A nanobody against an 8-oxo-dGTP diphosphatase

The target was the 8-oxo-dGTP diphosphatase of Novosphingobium.

Target sequence: MILPVVAVALLREDGHILMQRRPEGKQHGGLWEFPGGKIDPGEGPIEAALREMDEELGVGLEARALMPVSFAHSDEVHSDERHRVLLLLYMARAWSGDPVAREGQQFAWVAPDALPDLDMPPLDIPLVRDLLRWIGAGATQGK

Starting nanobody, numbered sequentially along the chain: QVQLQESGGGLVQAGGSLRLSCAASGNTEGTYVMGWYRQAPGKEREFVAAIMVSGSANYADSVKGRFTISRDNAKNTVYLQMNSLKPEDTAVYYCASIFYGYWGQGTQVTVSS

This is the structural model for those sequences.
């Protein structure tokens, strides 16, 4: 089974990106990741992204503010019990509300050049690379 | 609000090739990332390949080196070239607008041994 997961890179006006660190627990605790979560039954990926930003951070997004960035996929053919994931990364430059850690997580605004130094789950690593290409390709007028 | 129509499925002998097409119409923003999934009888739908509007592509390990995804942005059409087909590739193949959650109706591919 492939379980689609959505995540959102919130891009602040100064170029910093919100990253969160799961509380110590079972899976991926202590690693930095983009905020997001699983798609609920009957829900589309855009709806899931909007819901997760409100639930995790108290941030209100509109669907039109979400821009697709990239995706990452894990396929472990020899392990029937391994969770297979398709992680979809969006970005947004506009939202309502100031982020608040609503689920006991830690979060930080991270400069783009510091993102690769974070200890992250394997699927988030290529997504950071793709996000940085996107930001650099579209946003460098002032440099 | 994008509509997806697959074509090109059929019956082929093992080792053969097929090319699937997926024509998209409606809101072109929904075609930023397009992909193919497949579902064999009694199995869950699985990821096959995806392609960004830029042409950057990604593949499931099971099809790397055998399948190629491509797109013609002027025609809003995505292709899946399937080479060296195996009986385990037998499935209904679905085109998807992945980031927006739209699916085609599927096209059957049957690989006989």
């Amino acid at each position: 089974m492939i379980l689609p997961v959505v995540a959102v890179a919130l891009l602040r006006e100064d170029g910093h990106i919100l990253m969160q660190r799961r509380p110590e627990g079972k899976q991926h605790g202590g690693l930095w990741e983009f905020p997001g979560g699983k798609i609920d039954p009957g829900e589309g990926p855009i709806e899931a992204a909007l819901r997760e930003m409100d639930e995790e951070l108290g941030v209100g997004l509109e669907a039109r503010a979400l821009m697709p960035v990239s995706f990452a996929h894990s396929d472990e053919v020899h392990s029937d019990e391994r969770h297979r994931v398709l992680l979809l990364l969006y970005m947004a430059r506009a939202w309502s509300g100031d982020p608040v850690a609503r689920e006991g997580q830690q979060f930080a605004w991270v400069a783009p050049d510091a993102l690769p130094d974070l200890d992250m789950p394997p699927l988030d690593i290529p997504l950071v690379r793709d996000l940085l290409r996107w930001i650099g390709a579209g946003a460098t007028q002032g440099k | 609000q994008v509509q997806l129509q697959e074509s090109g499925g059929g019956l082929v002998q093992a080792g053969g090739s097929l090319r699937l097409s997926c024509a998209a119409s409606g809101n072109t923003e929904g075609t930023y990332v397009m992909g193919w999934y497949r579902q064999a009888p009694g199995k869950e739908r699985e990821f096959v390949a995806a392609i960004m509007v830029s042409g950057s592509a990604n593949y499931a390990d099971s099809v790397k080196g055998r399948f190629t995804i491509s797109r013609d942005n002027a025609k809003n059409t995505v292709y899946l070239q399937m080479n060296s087909l195996k009986p385990e590739d037998t499935a209904v193949y679905y085109c998807a607008s992945i980031f927006y959650g739209y699916w085609g109706q599927g096209t059957q591919v049957t690989v006989s041994s």

None of these binders was made or assayed, and all structures and binding effects are predictions.

The first mutant carried S56K in CDR2, a change predicted to favor binding. The binder's Ser56 had made no lasting contact, whereas the longer, positively charged lysine formed a salt bridge with the target's Asp130. The binder's Tyr32 also gained a hydrogen bond to the backbone of target Val69. The benefit probably came from reaching an acidic group too distant for serine. This mutant became the template, the best design so far and the basis for further changes.

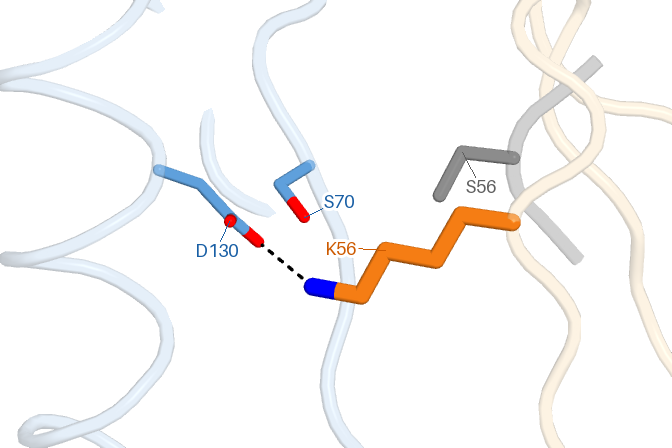
S56K near target Ser70 and Asp130, with the old side chain in gray, the new one in orange and target residues in blue. Only one of the repeated predictions is pictured each time, with dashes for its possible hydrogen bonds; the discussion ignores those that don't recur across predictions.

With I98S and Y100I in CDR3, the binder was expected to grip the target far less well than the template. Its Ile98 had packed against target Leu88, and its Tyr100 against target Pro68. The mutant could not be placed on the target with confidence, so its contacts were unknown. Losing both a nonpolar side chain and an aromatic ring plausibly undermined the loop's hydrophobic packing, although the two effects could not be separated. The template was kept.

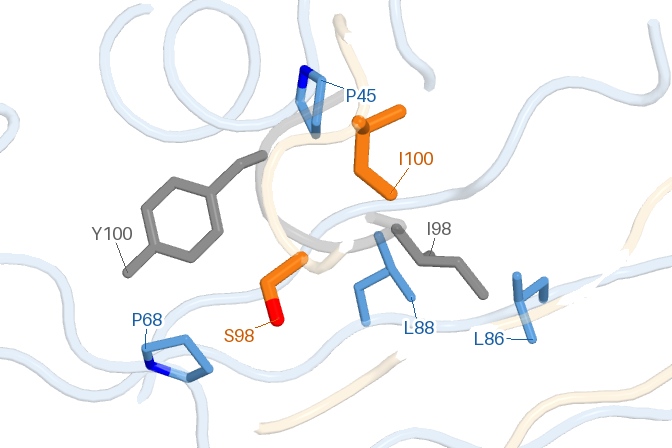
I98S and Y100I laid onto the earlier design's pose, with target Pro45, Pro68, Leu86 and Leu88.

The paired substitutions Y59M in CDR2 and G101P in CDR3 were roughly neutral for predicted affinity. Binder residue 59 went from grazing target His73 to grazing Arg84, and residue 101 lost a marginal contact with target Pro45. The binder shifted, bringing its Glu29 against target Ile46 and its Met52 against Pro68 and Val69. In exchange, its Tyr32 lost the hydrogen bond to Val69, and its framework residues Glu44 and Phe47 left target Met1 and His73, respectively. Gains and losses apparently balanced, and neither change was retained.

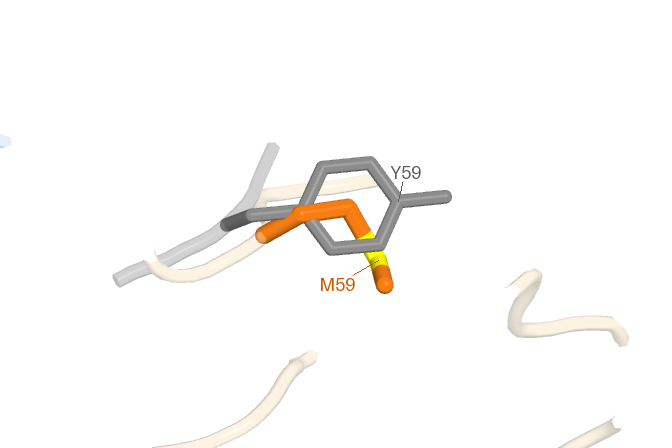
Y59M, with no target residue close enough to be drawn.

Modeling suggested that, upon E29D in CDR1 and N58A in CDR2, the binder gained a great deal of affinity. Its residue 29 had no stable contact as either acid. At binder position 58, asparagine had packed against target Phe71, while alanine packed against both Phe71 and His73. Meanwhile the binder's Phe99 lost its contact with Phe71. A methyl group may have suited these rings better than a polar amide, which is costly to strip of water, but neither change was tried alone. The double mutant became the template.

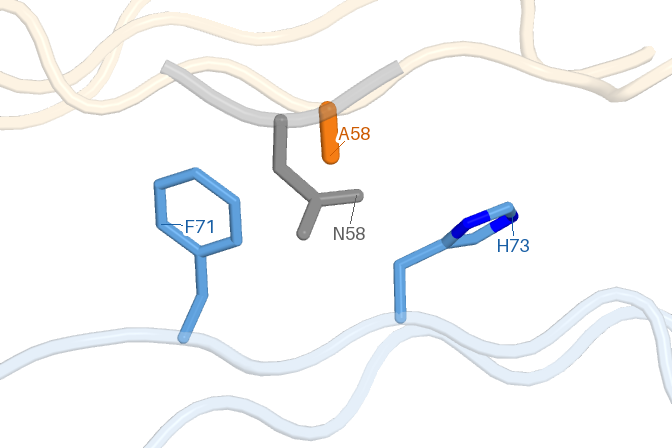
N58A beside target Phe71 and His73.

With K56S, A57T and A58G in place in CDR2, the binder was predicted to underperform the template. In the template, Lys56 had hydrogen-bonded to target Ser70 and the backbone of Phe71, besides pairing with Asp130, and serine kept none of these contacts. The binder's Ala58 had packed against target Phe71 and His73, which glycine only brushed. Residue 57 skimmed Phe71 as either alanine or threonine. Removal of the lysine probably contributed, given its earlier benefit, and the missing methyl group may have added to the loss. The mutant was set aside.

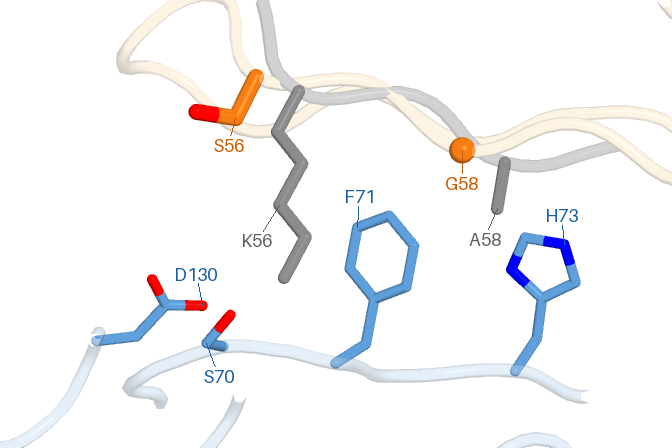
K56S and A58G with target Ser70, Phe71, His73 and Asp130.

The change G30S within CDR1 had an essentially neutral influence on computed binding. Neither glycine nor serine engaged the target in any lasting way, so the added hydroxyl group seemed to have nothing to offer the interface. The template stayed as it was.

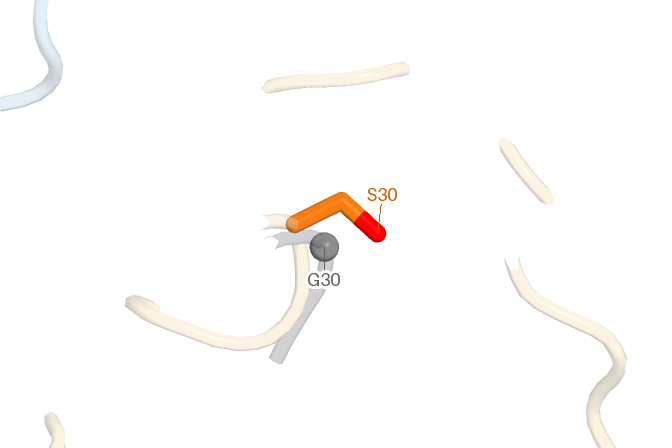
G30S, with no target residue near enough to be shown.

With A50N, K56H and F99W, the binder's predicted grip on the target was much poorer, and no reliable bound arrangement emerged. In the template, the binder's Ala50 had rested on target Phe71, and its Lys56 had made the polar contacts around Asp130. Its Phe99 had nestled among target Pro68, Ser70, Leu88, Leu89 and Tyr90, with a backbone hydrogen bond to Tyr90. Asparagine is more polar than alanine, histidine is shorter than lysine and mostly uncharged, and tryptophan is bulkier than phenylalanine. Any of these could have spoiled the fit, and all were discarded.

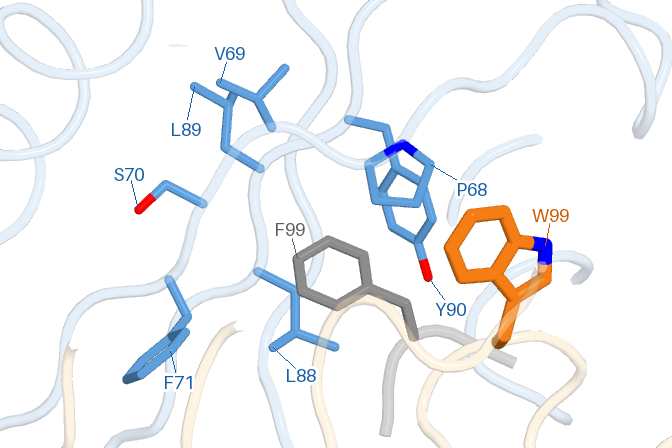
F99W laid onto the earlier design's pose, with target Pro68 through Phe71 and Leu88 through Tyr90.

The substitutions M52A and A57T in CDR2 reduced predicted affinity. The binder's Met52 had lain across target Ser70 and Phe71, but alanine hardly reached Phe71. Residue 57 again remained at the margin of that ring. The binder's Lys56 and Phe99 picked up packing against Phe71, evidently without making up the difference. Shortening the methionine was the likelier cause, though it was not isolated, and the template was unchanged.

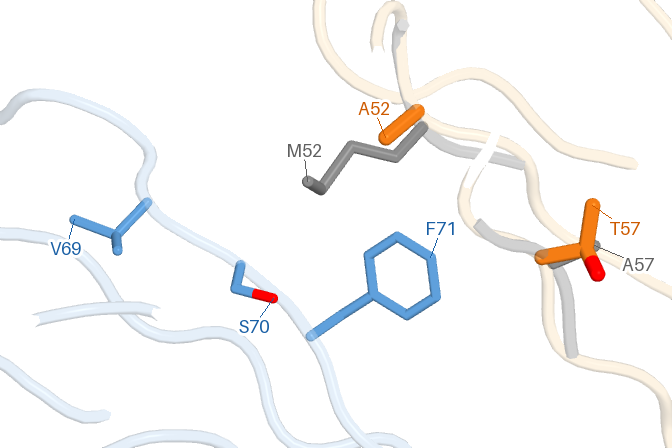
M52A and A57T with target Val69, Ser70 and Phe71.

Upon G30S, V53I and A57T, the modeled binder gained affinity. Its residues 30 and 53 had no persistent contact before or after, and residue 57 still only skimmed target Phe71. The new contacts arose nearby in the binder: Lys56 packed against Phe71, Ala58 packed against target Glu76, and the backbone of Tyr59 hydrogen-bonded to Glu76. Isoleucine and threonine, both branched close to the backbone, may have altered how CDR2 settled. No single change could be credited, since G30S had been neutral alone and A57T had also appeared in two poorer mutants. All three were carried into the new template.

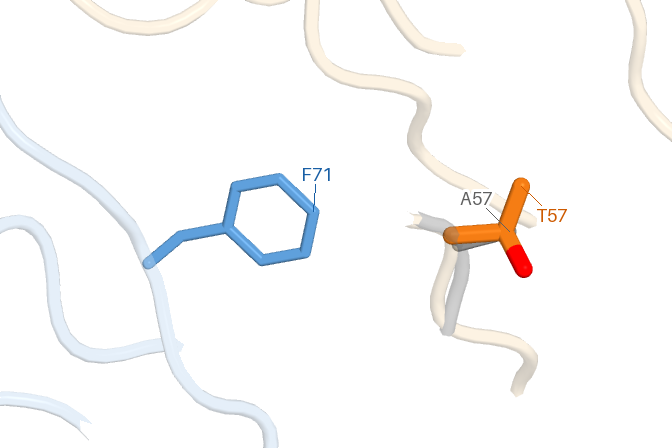
A57T beside target Phe71.

With F99Y in place in CDR3, the binder fell far short of the template in predicted binding. Tyrosine kept the packing against target Pro68, Leu88, Leu89 and Tyr90 and the backbone hydrogen bond to Tyr90. It gave up packing against Ser70 but hydrogen-bonded to the backbones of Ser70, Phe71 and Leu89, and the binder's Met52 gained contact with Phe71. Elsewhere, the binder's Ala58 and Tyr59 lost target Glu76, and its Asp61 lost a backbone hydrogen bond to target Asp75. Accommodating a hydroxyl group in this largely nonpolar site seemed to cost more than the new hydrogen bonds returned. Phenylalanine was kept.

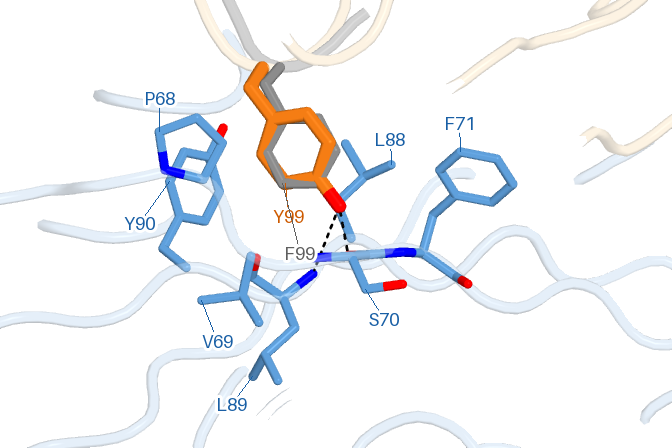
F99Y among target Pro68 through Phe71 and Leu88 through Tyr90.

The change V33I within CDR1 was computed to disfavor binding strongly. The binder's Val33 had packed against target Phe71, and isoleucine touched Ser70 as well. The binder's Met52 also gained contact with Phe71, but its Tyr32 lost the hydrogen bond to the backbone of target Val69. One extra carbon may have been enough to wedge CDR1 out of position against the target strand. Valine remained in the template.

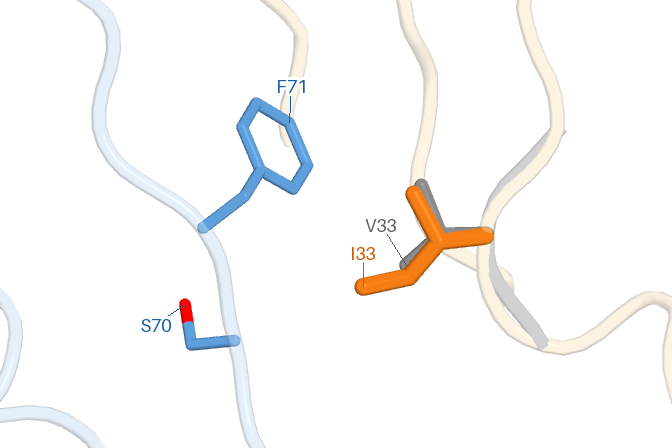
V33I against target Ser70 and Phe71.

With M52D, A58L and F99Y, the binder was predicted to hold the target far more weakly. Its residue 52 traded packing on target Ser70 for Phe71, placing a carboxylate against a nonpolar ring. Its residue 58 moved from target Phe71 and Glu76 to His73 and Leu86, while its Phe47 lost Leu86, perhaps displaced by the leucine. Tyr99 of the binder again hydrogen-bonded to the backbones of target Ser70 and Leu89, and the bonds from binder Tyr59 and Asp61 to target Glu76 and Asp75 again disappeared. Because F99Y alone had caused a large loss, the other two changes could not be judged. None was adopted.

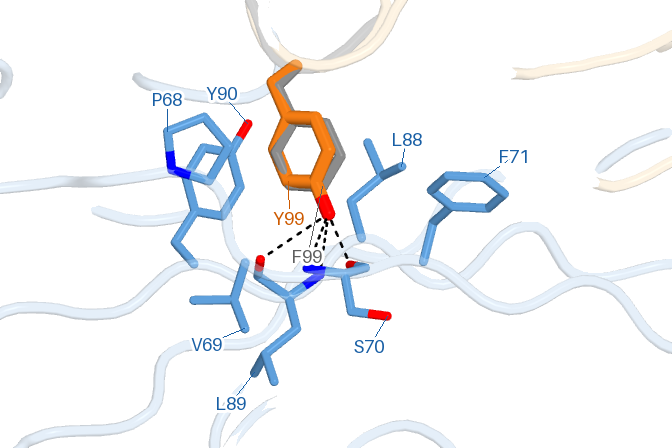
F99Y in the triple mutant, with target Pro68 through Phe71 and Leu88 through Tyr90.

The Y59S substitution in CDR2 left predicted affinity about the same. Binder residue 59 hydrogen-bonded to target Glu76 through its backbone, which serine could do just as tyrosine had. The aromatic ring thus appeared dispensable, but its removal brought no clear advantage, and the template kept it.

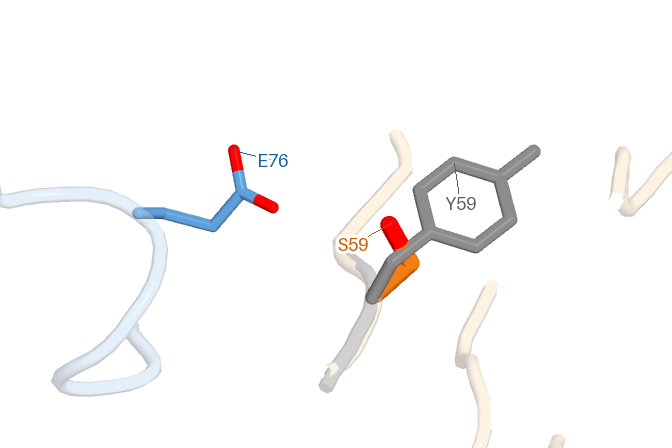
Y59S near target Glu76.

Modeling indicated that, upon Y32K in CDR1 and Y100R in CDR3, the binder lost much of its affinity. Both tyrosines had packed against target Pro68, and Tyr32 had also packed against Val69 and hydrogen-bonded to its backbone. Lysine found no stable partner, and arginine only brushed target Pro45, Ile46, Ala63 and Leu66. The binder shifted, breaking the contacts of its Ala58 and Tyr59 with target Glu76 and the hydrogen bond from its Lys64 to the backbone of target Asp75. Flexible, charged side chains were probably poor substitutes for rings on this nonpolar patch. The mutant was dropped.

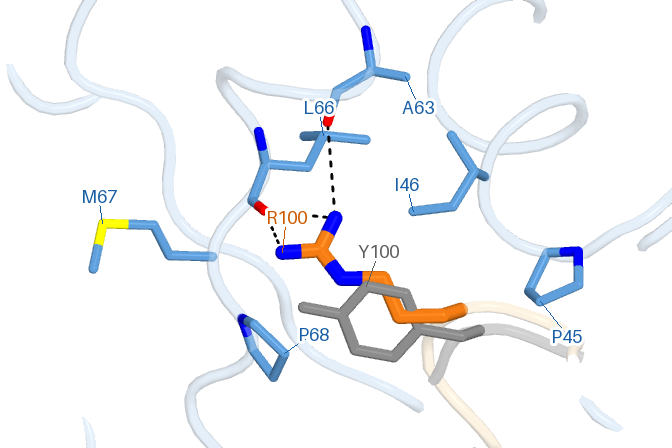
Y100R with target Pro45, Ile46, Ala63, Leu66, Met67 and Pro68.

With Y100I alone in place, the binder was expected to underperform the template. Its Tyr100 had packed against target Pro68, whereas isoleucine left the proline and made only glancing contact with target Pro45 and Ile46. Hydrophobicity alone therefore seemed insufficient, and the reach and flat face of the ring probably mattered, as aromatic rings often pack well against proline. Tyrosine was retained.

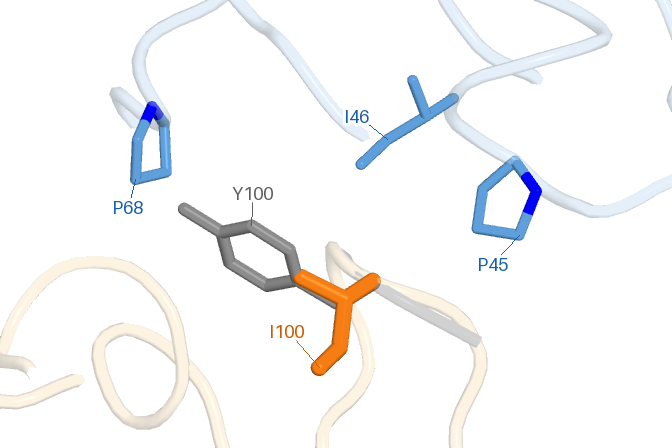
Y100I with target Pro45, Ile46 and Pro68.

The change M52Y within CDR2 was predicted to disfavor binding markedly. The binder's Met52 had packed against target Ser70. Tyrosine packed against both Ser70 and Phe71 and hydrogen-bonded to Ser70 and the backbone of Phe71. However, the binder's Lys56 lost its own hydrogen bond to Ser70, its Tyr32 stopped packing against target Val69, and its Phe47 exchanged target Leu86 for Phe71. The rigid ring seemed to make its contacts at its neighbors' expense, and methionine was kept.

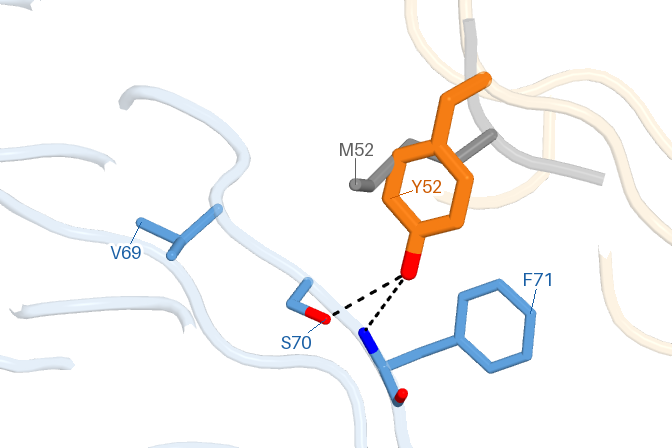
M52Y with target Val69, Ser70 and Phe71.

The best design overall was the template carrying E29D, G30S, V53I, S56K, A57T and N58A. Its interface was modeled with confidence, and it was predicted to bind far better than the starting nanobody.

Final sequence: QVQLQESGGGLVQAGGSLRLSCAASGNTDSTYVMGWYRQAPGKEREFVAAIMISGKTAYADSVKGRFTISRDNAKNTVYLQMNSLKPEDTAVYYCASIFYGYWGQGTQVTVSS

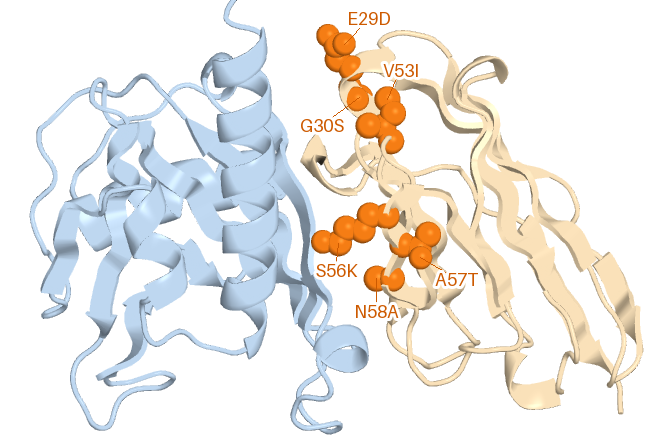
The final complex, with the target in pale blue, the binder in pale orange and side chains that differ from the start as orange spheres.

Taken together, the predictions favored a binder that closely covered the target strands bearing Pro68 to His73 and Leu86 to Tyr90. At binder position 99 they favored phenylalanine, set among residues of both strands, with Ile98 beside it on target Leu86 and Leu88. They favored aromatic rings at binder positions 32 and 100 against target Pro68. Around target Phe71, the preferred binder residues were small and nonpolar, namely Val33, Ala50 and Ala58, with flexible Met52 on the adjacent Ser70, although the two alanines were never varied alone.

Among polar contacts, the predictions favored lysine at binder position 56, reaching target Asp130, Ser70 and the backbone of Phe71. The best design also held target Asp75 and Glu76 through the backbones of its Tyr59 and Asp61 and through its Lys64, which formed a salt bridge with Glu76, even though Asp61 lay close to the like charge of Asp75. Binder positions 30 and 59 tolerated serine. The predictions argued against a hydroxyl group on the ring at binder position 99, extra bulk at 33, a rigid ring at 52, isoleucine at 100, and charged replacements for the pair of tyrosines on target Pro68. New contacts at a changed residue were of little value when its neighbors lost theirs.